# Fitting a minibinder to a thioesterase domain

The starting design is a 78-residue minibinder that lies along an exposed strand of its target, a thioesterase domain-containing protein from unclassified Betaproteobacteria.

Target sequence: MQLKPLPGAQEFSWPIRVYYQHTDAGGMVFHGKYLDFMEAARAEMLQSLGFDLGEMMRRDRVIFVVHTLQITYHKPALLNDLLAVTARTVEVRRARLVMEQQVRRDEEILVSAGLTLACLQGETRQPIAVPRALATKLQEQT

Starting binder: GKEYFLTLKLKGVIVTKENFDEIEKEAKERYKKAIKEYEEAGDPNAEMLKNFAEFQLKEMREKHEKTGSPFQFPILDN

Every structure and binding outcome here is a computational estimate, and none has been measured.

The binder's first strand pairs with the target's: binder Leu6, Leu8, Leu10 and Gly12 make backbone hydrogen bonds to target Tyr73, Ile71, Leu69 and His67, respectively. On the binder's second helix, Met48, Phe52 and Phe55 cover a mostly helical target patch running from Phe30 to Leu35. From the binder's second strand, Gln72 reaches target Val65 and Val66.

Each trial makes one or more substitutions in the parent sequence, meaning the best design so far, and is judged against it.

## The paired strand and the helical patch

Is the G12V+F55Y variant a weaker or stronger partner for the target?

Prediction: Weaker, it appears. Binder Val12 rests against target Val66 but lacks glycine's backbone hydrogen bond to target His67. Binder Tyr55 keeps target Phe30 and Gly32 while letting go of Lys33. Other losses include binder Glu3's salt bridge to target Lys75 and binder Leu10's contact with target Leu35. This trial alone cannot separate the two substitutions, and neither is kept.

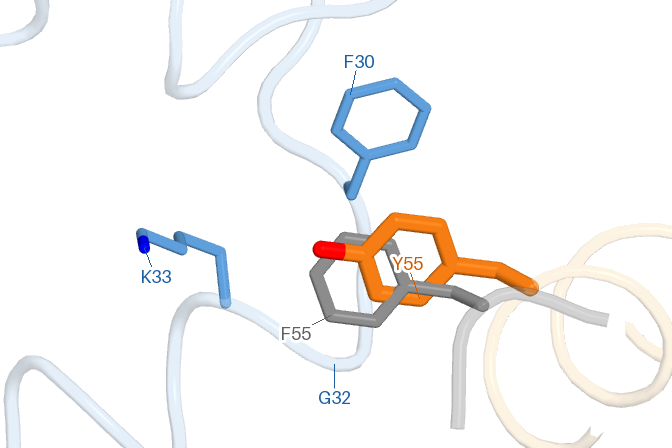
F55Y beside target Phe30, Gly32 and Lys33, with the old side chain in gray, the new one in orange and the target's residues in blue. Only one of the repeated predictions is pictured each time, with dashes for its possible hydrogen bonds; some don't hold up in repeat predictions, and the text doesn't count them.

If the binder carried K9Y, would its binding get stronger?

Prediction: No, it would stay about the same. On the first strand, binder Lys9 lies against target Gln70. Tyrosine keeps that contact and adds a hydrogen bond, while binder Leu8 picks up target Tyr73. The new bond may simply replace one with water, bringing little net gain. Lys9 stays.

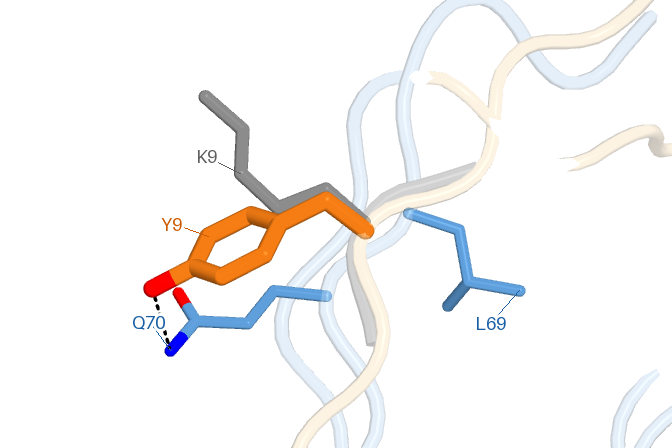
K9Y with target Leu69 and Gln70.

Up, down or flat: how does G12A affect binding?

Prediction: Down. Alanine preserves the backbone hydrogen bond to target His67, so the contacts do not explain the drop. Both variants that replace binder Gly12 fare worse, which suggests that this spot needs glycine's small size or its freedom to adopt unusual backbone angles. The glycine remains.

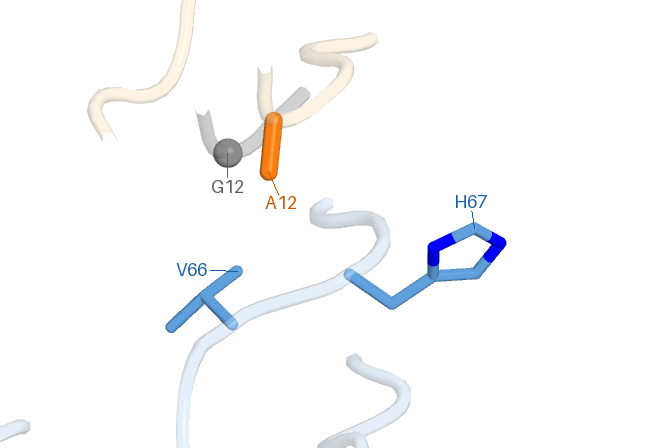
G12A with target Val66 and His67.

Will Y4T+F55I let the binder engage the target more strongly?

Prediction: No, about as strongly. In the binder's opening loop, Tyr4 bonds to the backbone of target His74 and leans on Pro76, whereas threonine finds no lasting contact. Binder Ile55 reaches only target Phe30, and binder Glu3 loses target Lys75, although binder Leu8 gains target Tyr73. The lost contacts seem to be dispensable or offset, and the parent sequence is unchanged.

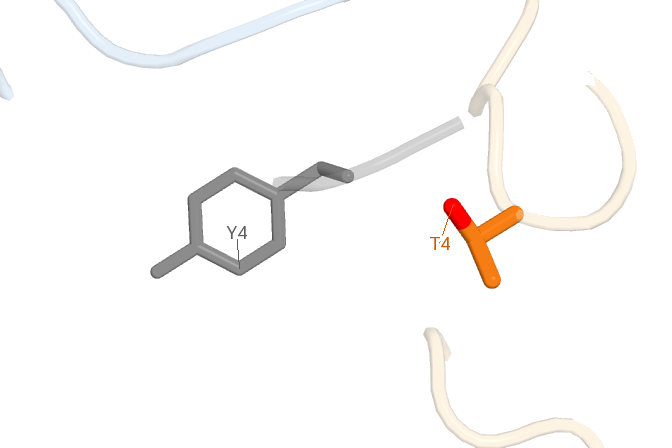
Y4T, with the old binder laid onto the new pose and no target residue near enough to draw.

## Around target Leu35 and the neighboring strand

Does P74L make the binder a weaker or stronger partner?

Prediction: Much stronger, it appears. On the binder's second strand, Pro74 only grazes target Leu35. Leucine settles against both Leu35 and Val66, and its longer, greasy side chain probably buries hydrophobic surface that proline leaves open.

The surroundings shift too. Binder Ile14 gains target Arg125, binder Gln72 leaves target Val66 to bond with the backbone of Phe64, and binder Leu10 stops packing against target Leu69. P74L enters the parent sequence.

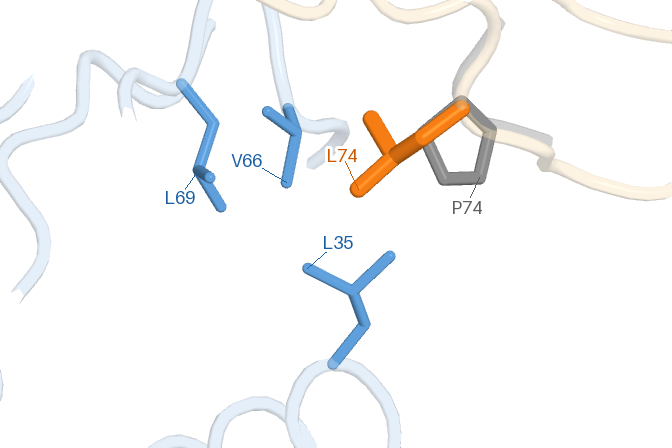
P74L among target Leu35, Val66 and Leu69.

Would binding get stronger if the binder carried K9F?

Prediction: No, it would stay about the same. Phenylalanine lies against target Gln70 as lysine does, while binder Phe5 slips off target Thr72. Neither aromatic ring tried at binder position 9 improves on lysine, so this contact seems undemanding. Lys9 is retained.

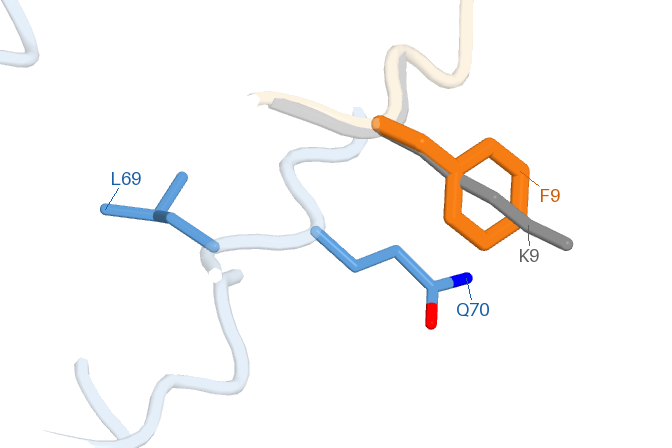
K9F next to target Leu69 and Gln70.

Up, down or flat: what does L6M+Q56M do to binding?

Prediction: Up. Binder Met6 keeps leucine's backbone hydrogen bond and packing with target Tyr73. On the second helix, binder Gln56 only brushes target Gly32 and Leu35, whereas methionine sits against Leu35. The gain comes despite binder Phe5 losing target Thr72 and binder Phe52 losing target Tyr73.

Giving target Leu35 another nonpolar neighbor is a plausible cause, but neither substitution is tested alone. Both are carried forward.

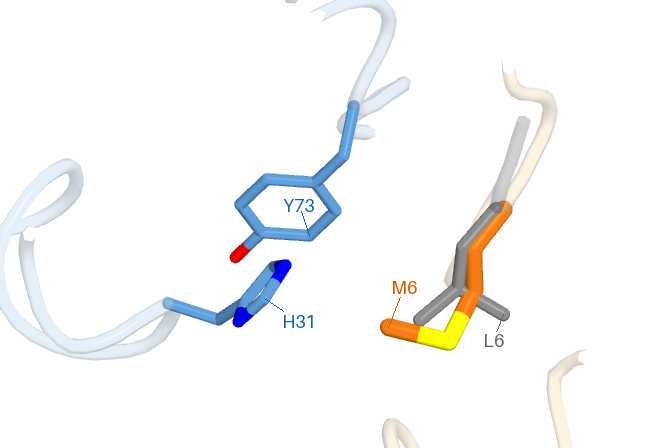
L6M with target His31 and Tyr73.

## The second helix and the opening loop

Will F55Y on its own let the binder engage the target more strongly?

Prediction: No, about as strongly. Tyrosine covers target Phe30, Gly32 and Lys33 just as phenylalanine does, and its hydroxyl brings no evident benefit. This points toward G12V as the trouble in G12V+F55Y, though the parent sequence has changed since that trial. Binder Phe55 stays.

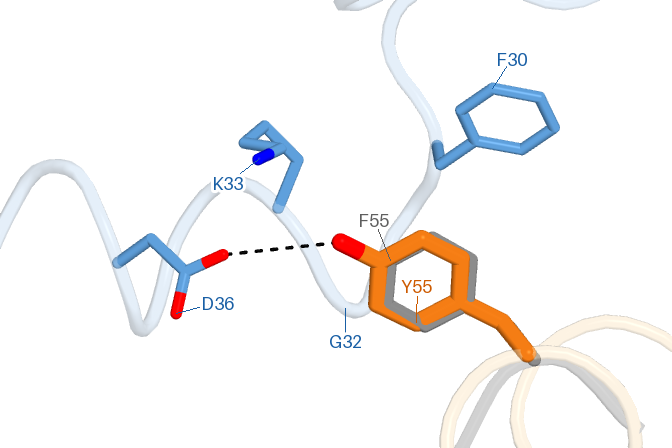
F55Y with target Phe30, Gly32, Lys33 and Asp36.

Is the F5Y variant a weaker or stronger partner?

Prediction: Apparently neither. In this parent sequence, Phe5 in the binder's opening loop only skims target Tyr73, and tyrosine skims Tyr73 and His74. A ring so loosely engaged probably gives an added hydroxyl little to do. The substitution is set aside.

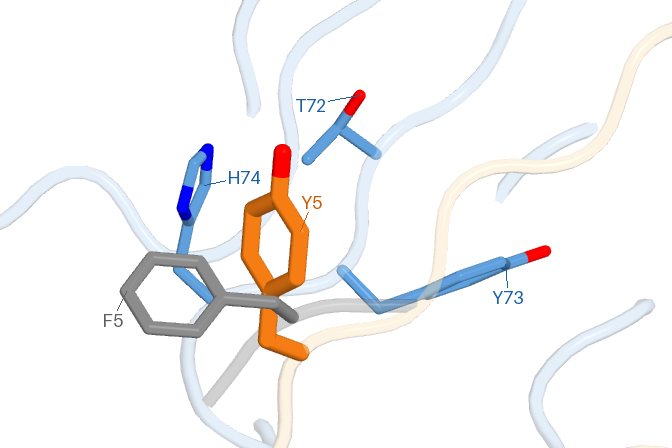
F5Y near target Thr72, Tyr73 and His74.

If the binder carried N51G+M60L, would it bind more tightly?

Prediction: No, binding would stay about the same. Both positions belong to the binder's second helix, and neither holds a contact with the target before or after. Glycine often destabilizes helices, but no net cost shows for this pair. Neither substitution is adopted.

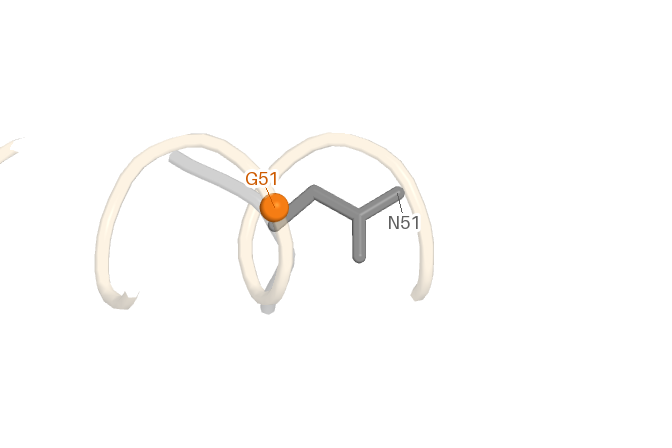
N51G, with no target residue close enough to draw.

Up, down or flat: how does binding respond to E3F?

Prediction: Up. By now binder Glu3 has no salt bridge and merely brushes target His74. Phenylalanine makes no lasting contact either, so direct contacts do not explain the gain. Elsewhere, binder Phe5 regains target Thr72, and binder Gln72 recovers its hydrogen bond to the backbone of target Val66. Trading a charge for a ring in this loop may help indirectly, by changing how the binder sits. E3F joins the parent sequence.

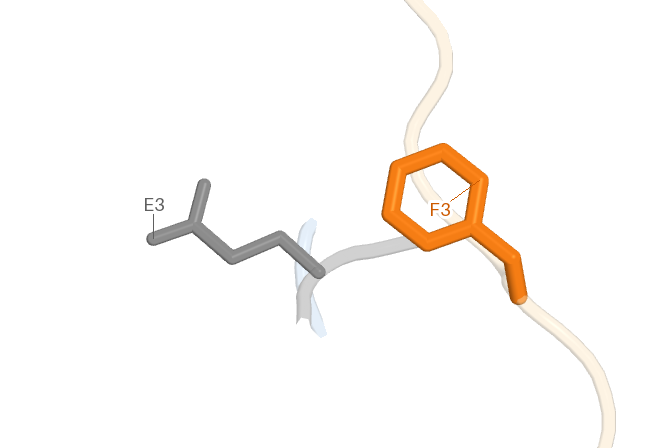
E3F, with the old binder laid onto the new pose and no target residue within drawing range.

## The first strand and its flanking contacts

Will L10N+F55D let the binder engage the target more strongly?

Prediction: No, far less strongly. In the parent sequence, binder Leu10 touches target Leu35 and pairs with the backbone of Leu69, while binder Phe55 covers target Phe30, Gly32 and Lys33. The variant cannot be placed reliably on the target, so its contacts are unknown.

Both substitutions put polar groups where hydrophobic ones pack, and binder Asp55 adds negative charge to a helix whose Glu59 already lies near target Asp36. Either change could be responsible, and both are discarded.

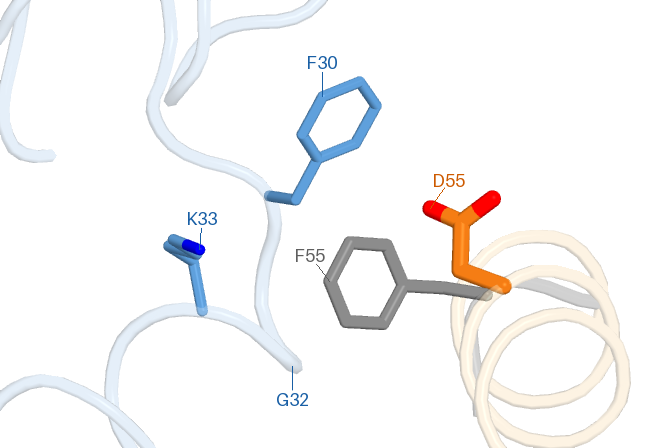
F55D, with the variant laid onto the earlier design's pose beside target Phe30, Gly32 and Lys33.

Is the I14T variant a weaker or stronger partner for the target?

Prediction: Weaker, it appears. Ile14, on the binder's first strand, rests against target Arg125, which the smaller threonine hardly reaches. Binder Gln72 also loses its hydrogen bonds to the backbone of target Phe64 and Val66. Arginine has a hydrocarbon stem beneath its charged tip, and isoleucine may use that surface to steady this end of the interface. Ile14 is kept.

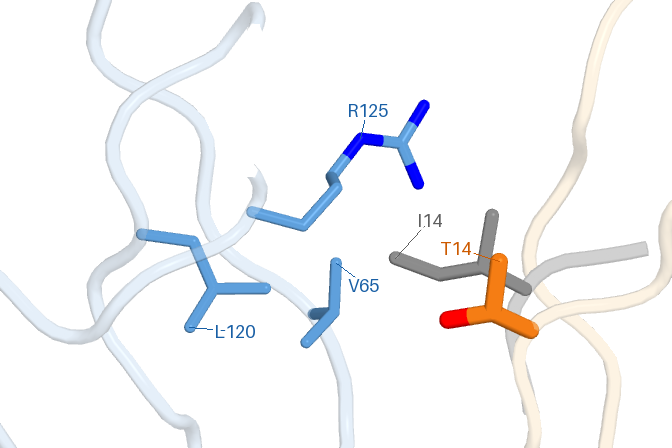
I14T with target Val65, Leu120 and Arg125.

Would a binder carrying P70L bind more strongly?

Prediction: No, about the same. Binder Pro70 sits in a loop and makes only glancing contact with target Arg125, as does leucine. A larger hydrophobic side chain seems to offer little when it finds nothing more to pack against. The proline stays.

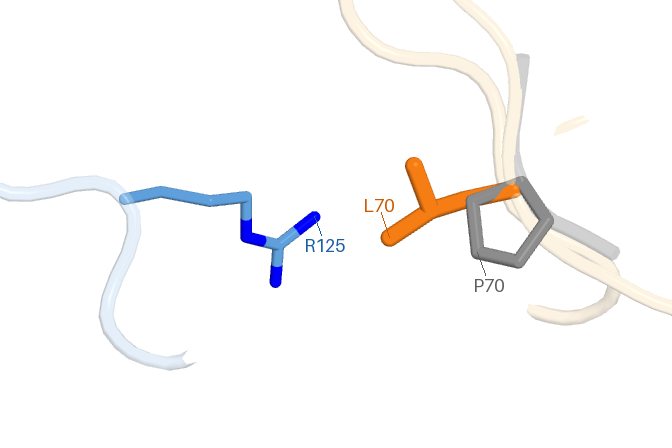
P70L near target Arg125.

Up, down or flat: where does Y4W+F55M take binding?

Prediction: Down. Binder Tyr4 now only grazes target Tyr73, and the bulkier tryptophan does little more, grazing Tyr73 and His74. Binder Met55 holds target Phe30 but gives up Gly32 and Lys33. It is tempting to blame the missing ring, yet isoleucine sheds the same contacts in Y4T+F55I with no net penalty. The cause remains unresolved, and the pair is dropped.

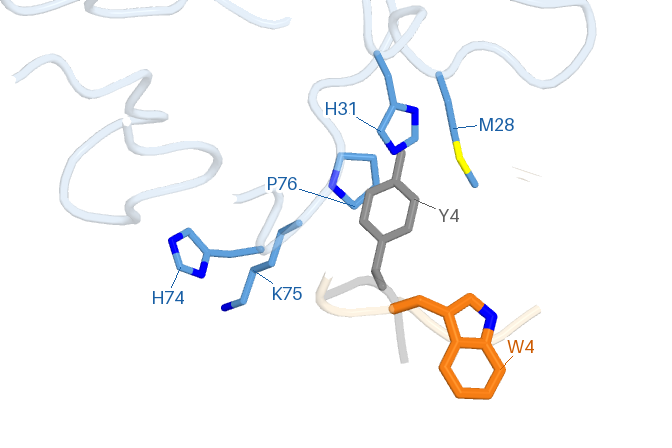
Y4W with target Met28, His31, His74, Lys75 and Pro76.

## Along the target strand, from Tyr73 to Phe64

Will M6Y give the binder a stronger hold on the target?

Prediction: No, a weaker one. Binder Met6 now nestles against target His31 and Tyr73 and pairs with the latter's backbone. Tyrosine keeps all of this and adds a hydrogen bond to His31, but binder Gln72 loses its bond to target Val66. The rigid ring may nudge the binder out of position in a way that leucine and methionine do not. Met6 remains.

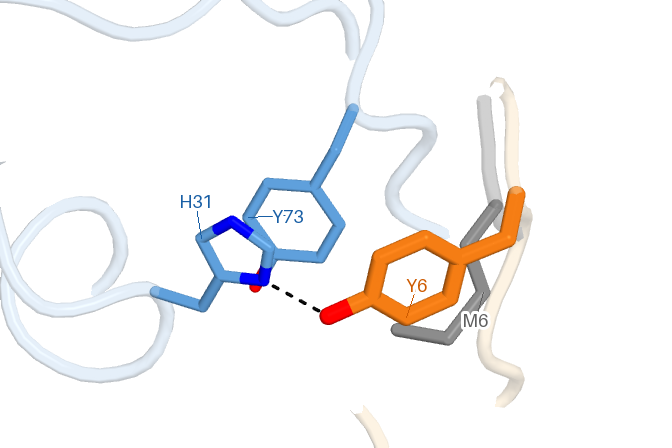
M6Y beside target His31 and Tyr73.

Does K11L make a weaker or stronger partner?

Prediction: Apparently neither. Although binder position 11 lies in the pairing strand, lysine and leucine alike scarcely reach target His67. With so little contact, swapping charge for hydrocarbon probably matters little. The parent sequence keeps lysine.

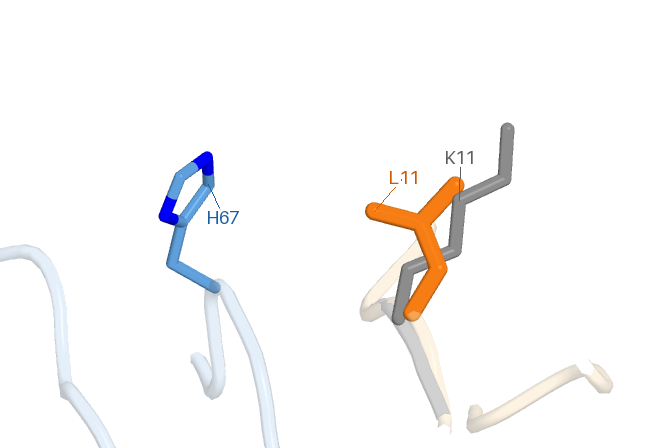
K11L near target His67.

If the binder carried Q72I, would its binding get stronger?

Prediction: No, it would weaken instead. Binder Gln72 lies against target Val65 and hydrogen-bonds to the backbone of Phe64 and Val66. Isoleucine preserves the packing, but its side chain cannot form hydrogen bonds, which likely leaves those backbone groups without a partner. Gln72 stays.

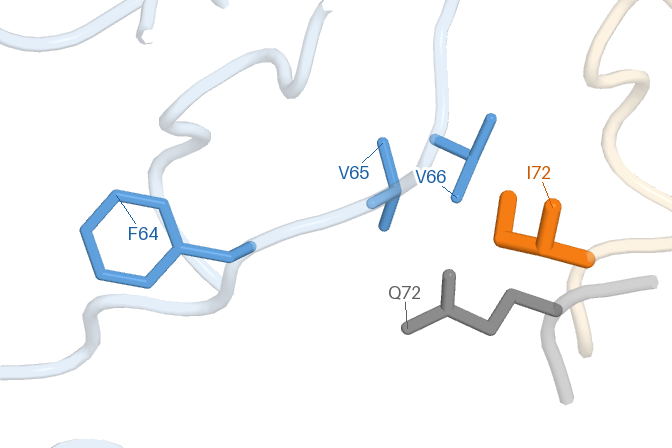
Q72I with target Phe64, Val65 and Val66.

## The whole interface

The best design combines E3F+L6M+Q56M+P74L. It is predicted to bind far better than the starting design, and its interface is modelled with confidence.

Final binder: GKFYFMTLKLKGVIVTKENFDEIEKEAKERYKKAIKEYEEAGDPNAEMLKNFAEFMLKEMREKHEKTGSPFQFLILDN

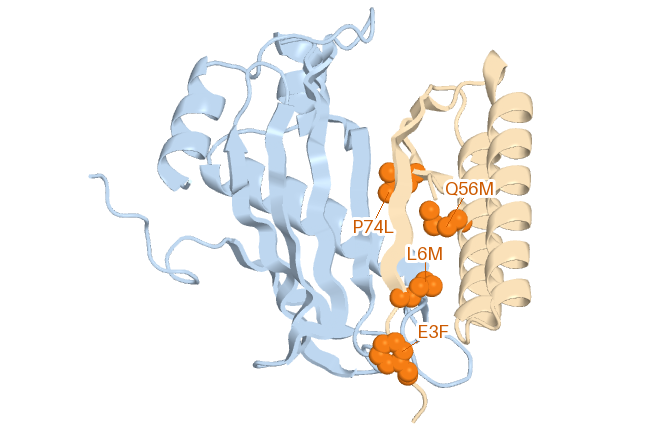
The final complex, with the target in pale blue, the binder in pale orange and the side chains changed by E3F+L6M+Q56M+P74L as orange spheres.

The predictions favor a binder that pairs with the target strand from His67 to Tyr73 and surrounds target Leu35 with nonpolar side chains. Leucine at binder position 74, bridging target Leu35 and Val66, has the clearest support. Binder Leu10, Phe52 and Met56 complete that cluster, though Met56 is tested only together with Met6.

Elsewhere on the binder, they favor glycine at 12, hydrophobic isoleucine at 14 against target Arg125, and glutamine at 72 to bond with the target backbone. Flexible methionine suits position 6, and either phenylalanine or tyrosine serves at 55. Phenylalanine is preferred to glutamate at 3, for reasons that seem indirect. The substitutions tried at 5, 9, 11 and 70, and at 51 and 60 together, make little difference.

The predictions argue against adding a side chain at binder position 12, placing tyrosine at 6, shrinking 14 to threonine or removing the amide at 72. They also disfavor Y4W+F55M and, most sharply, making positions 10 and 55 polar together.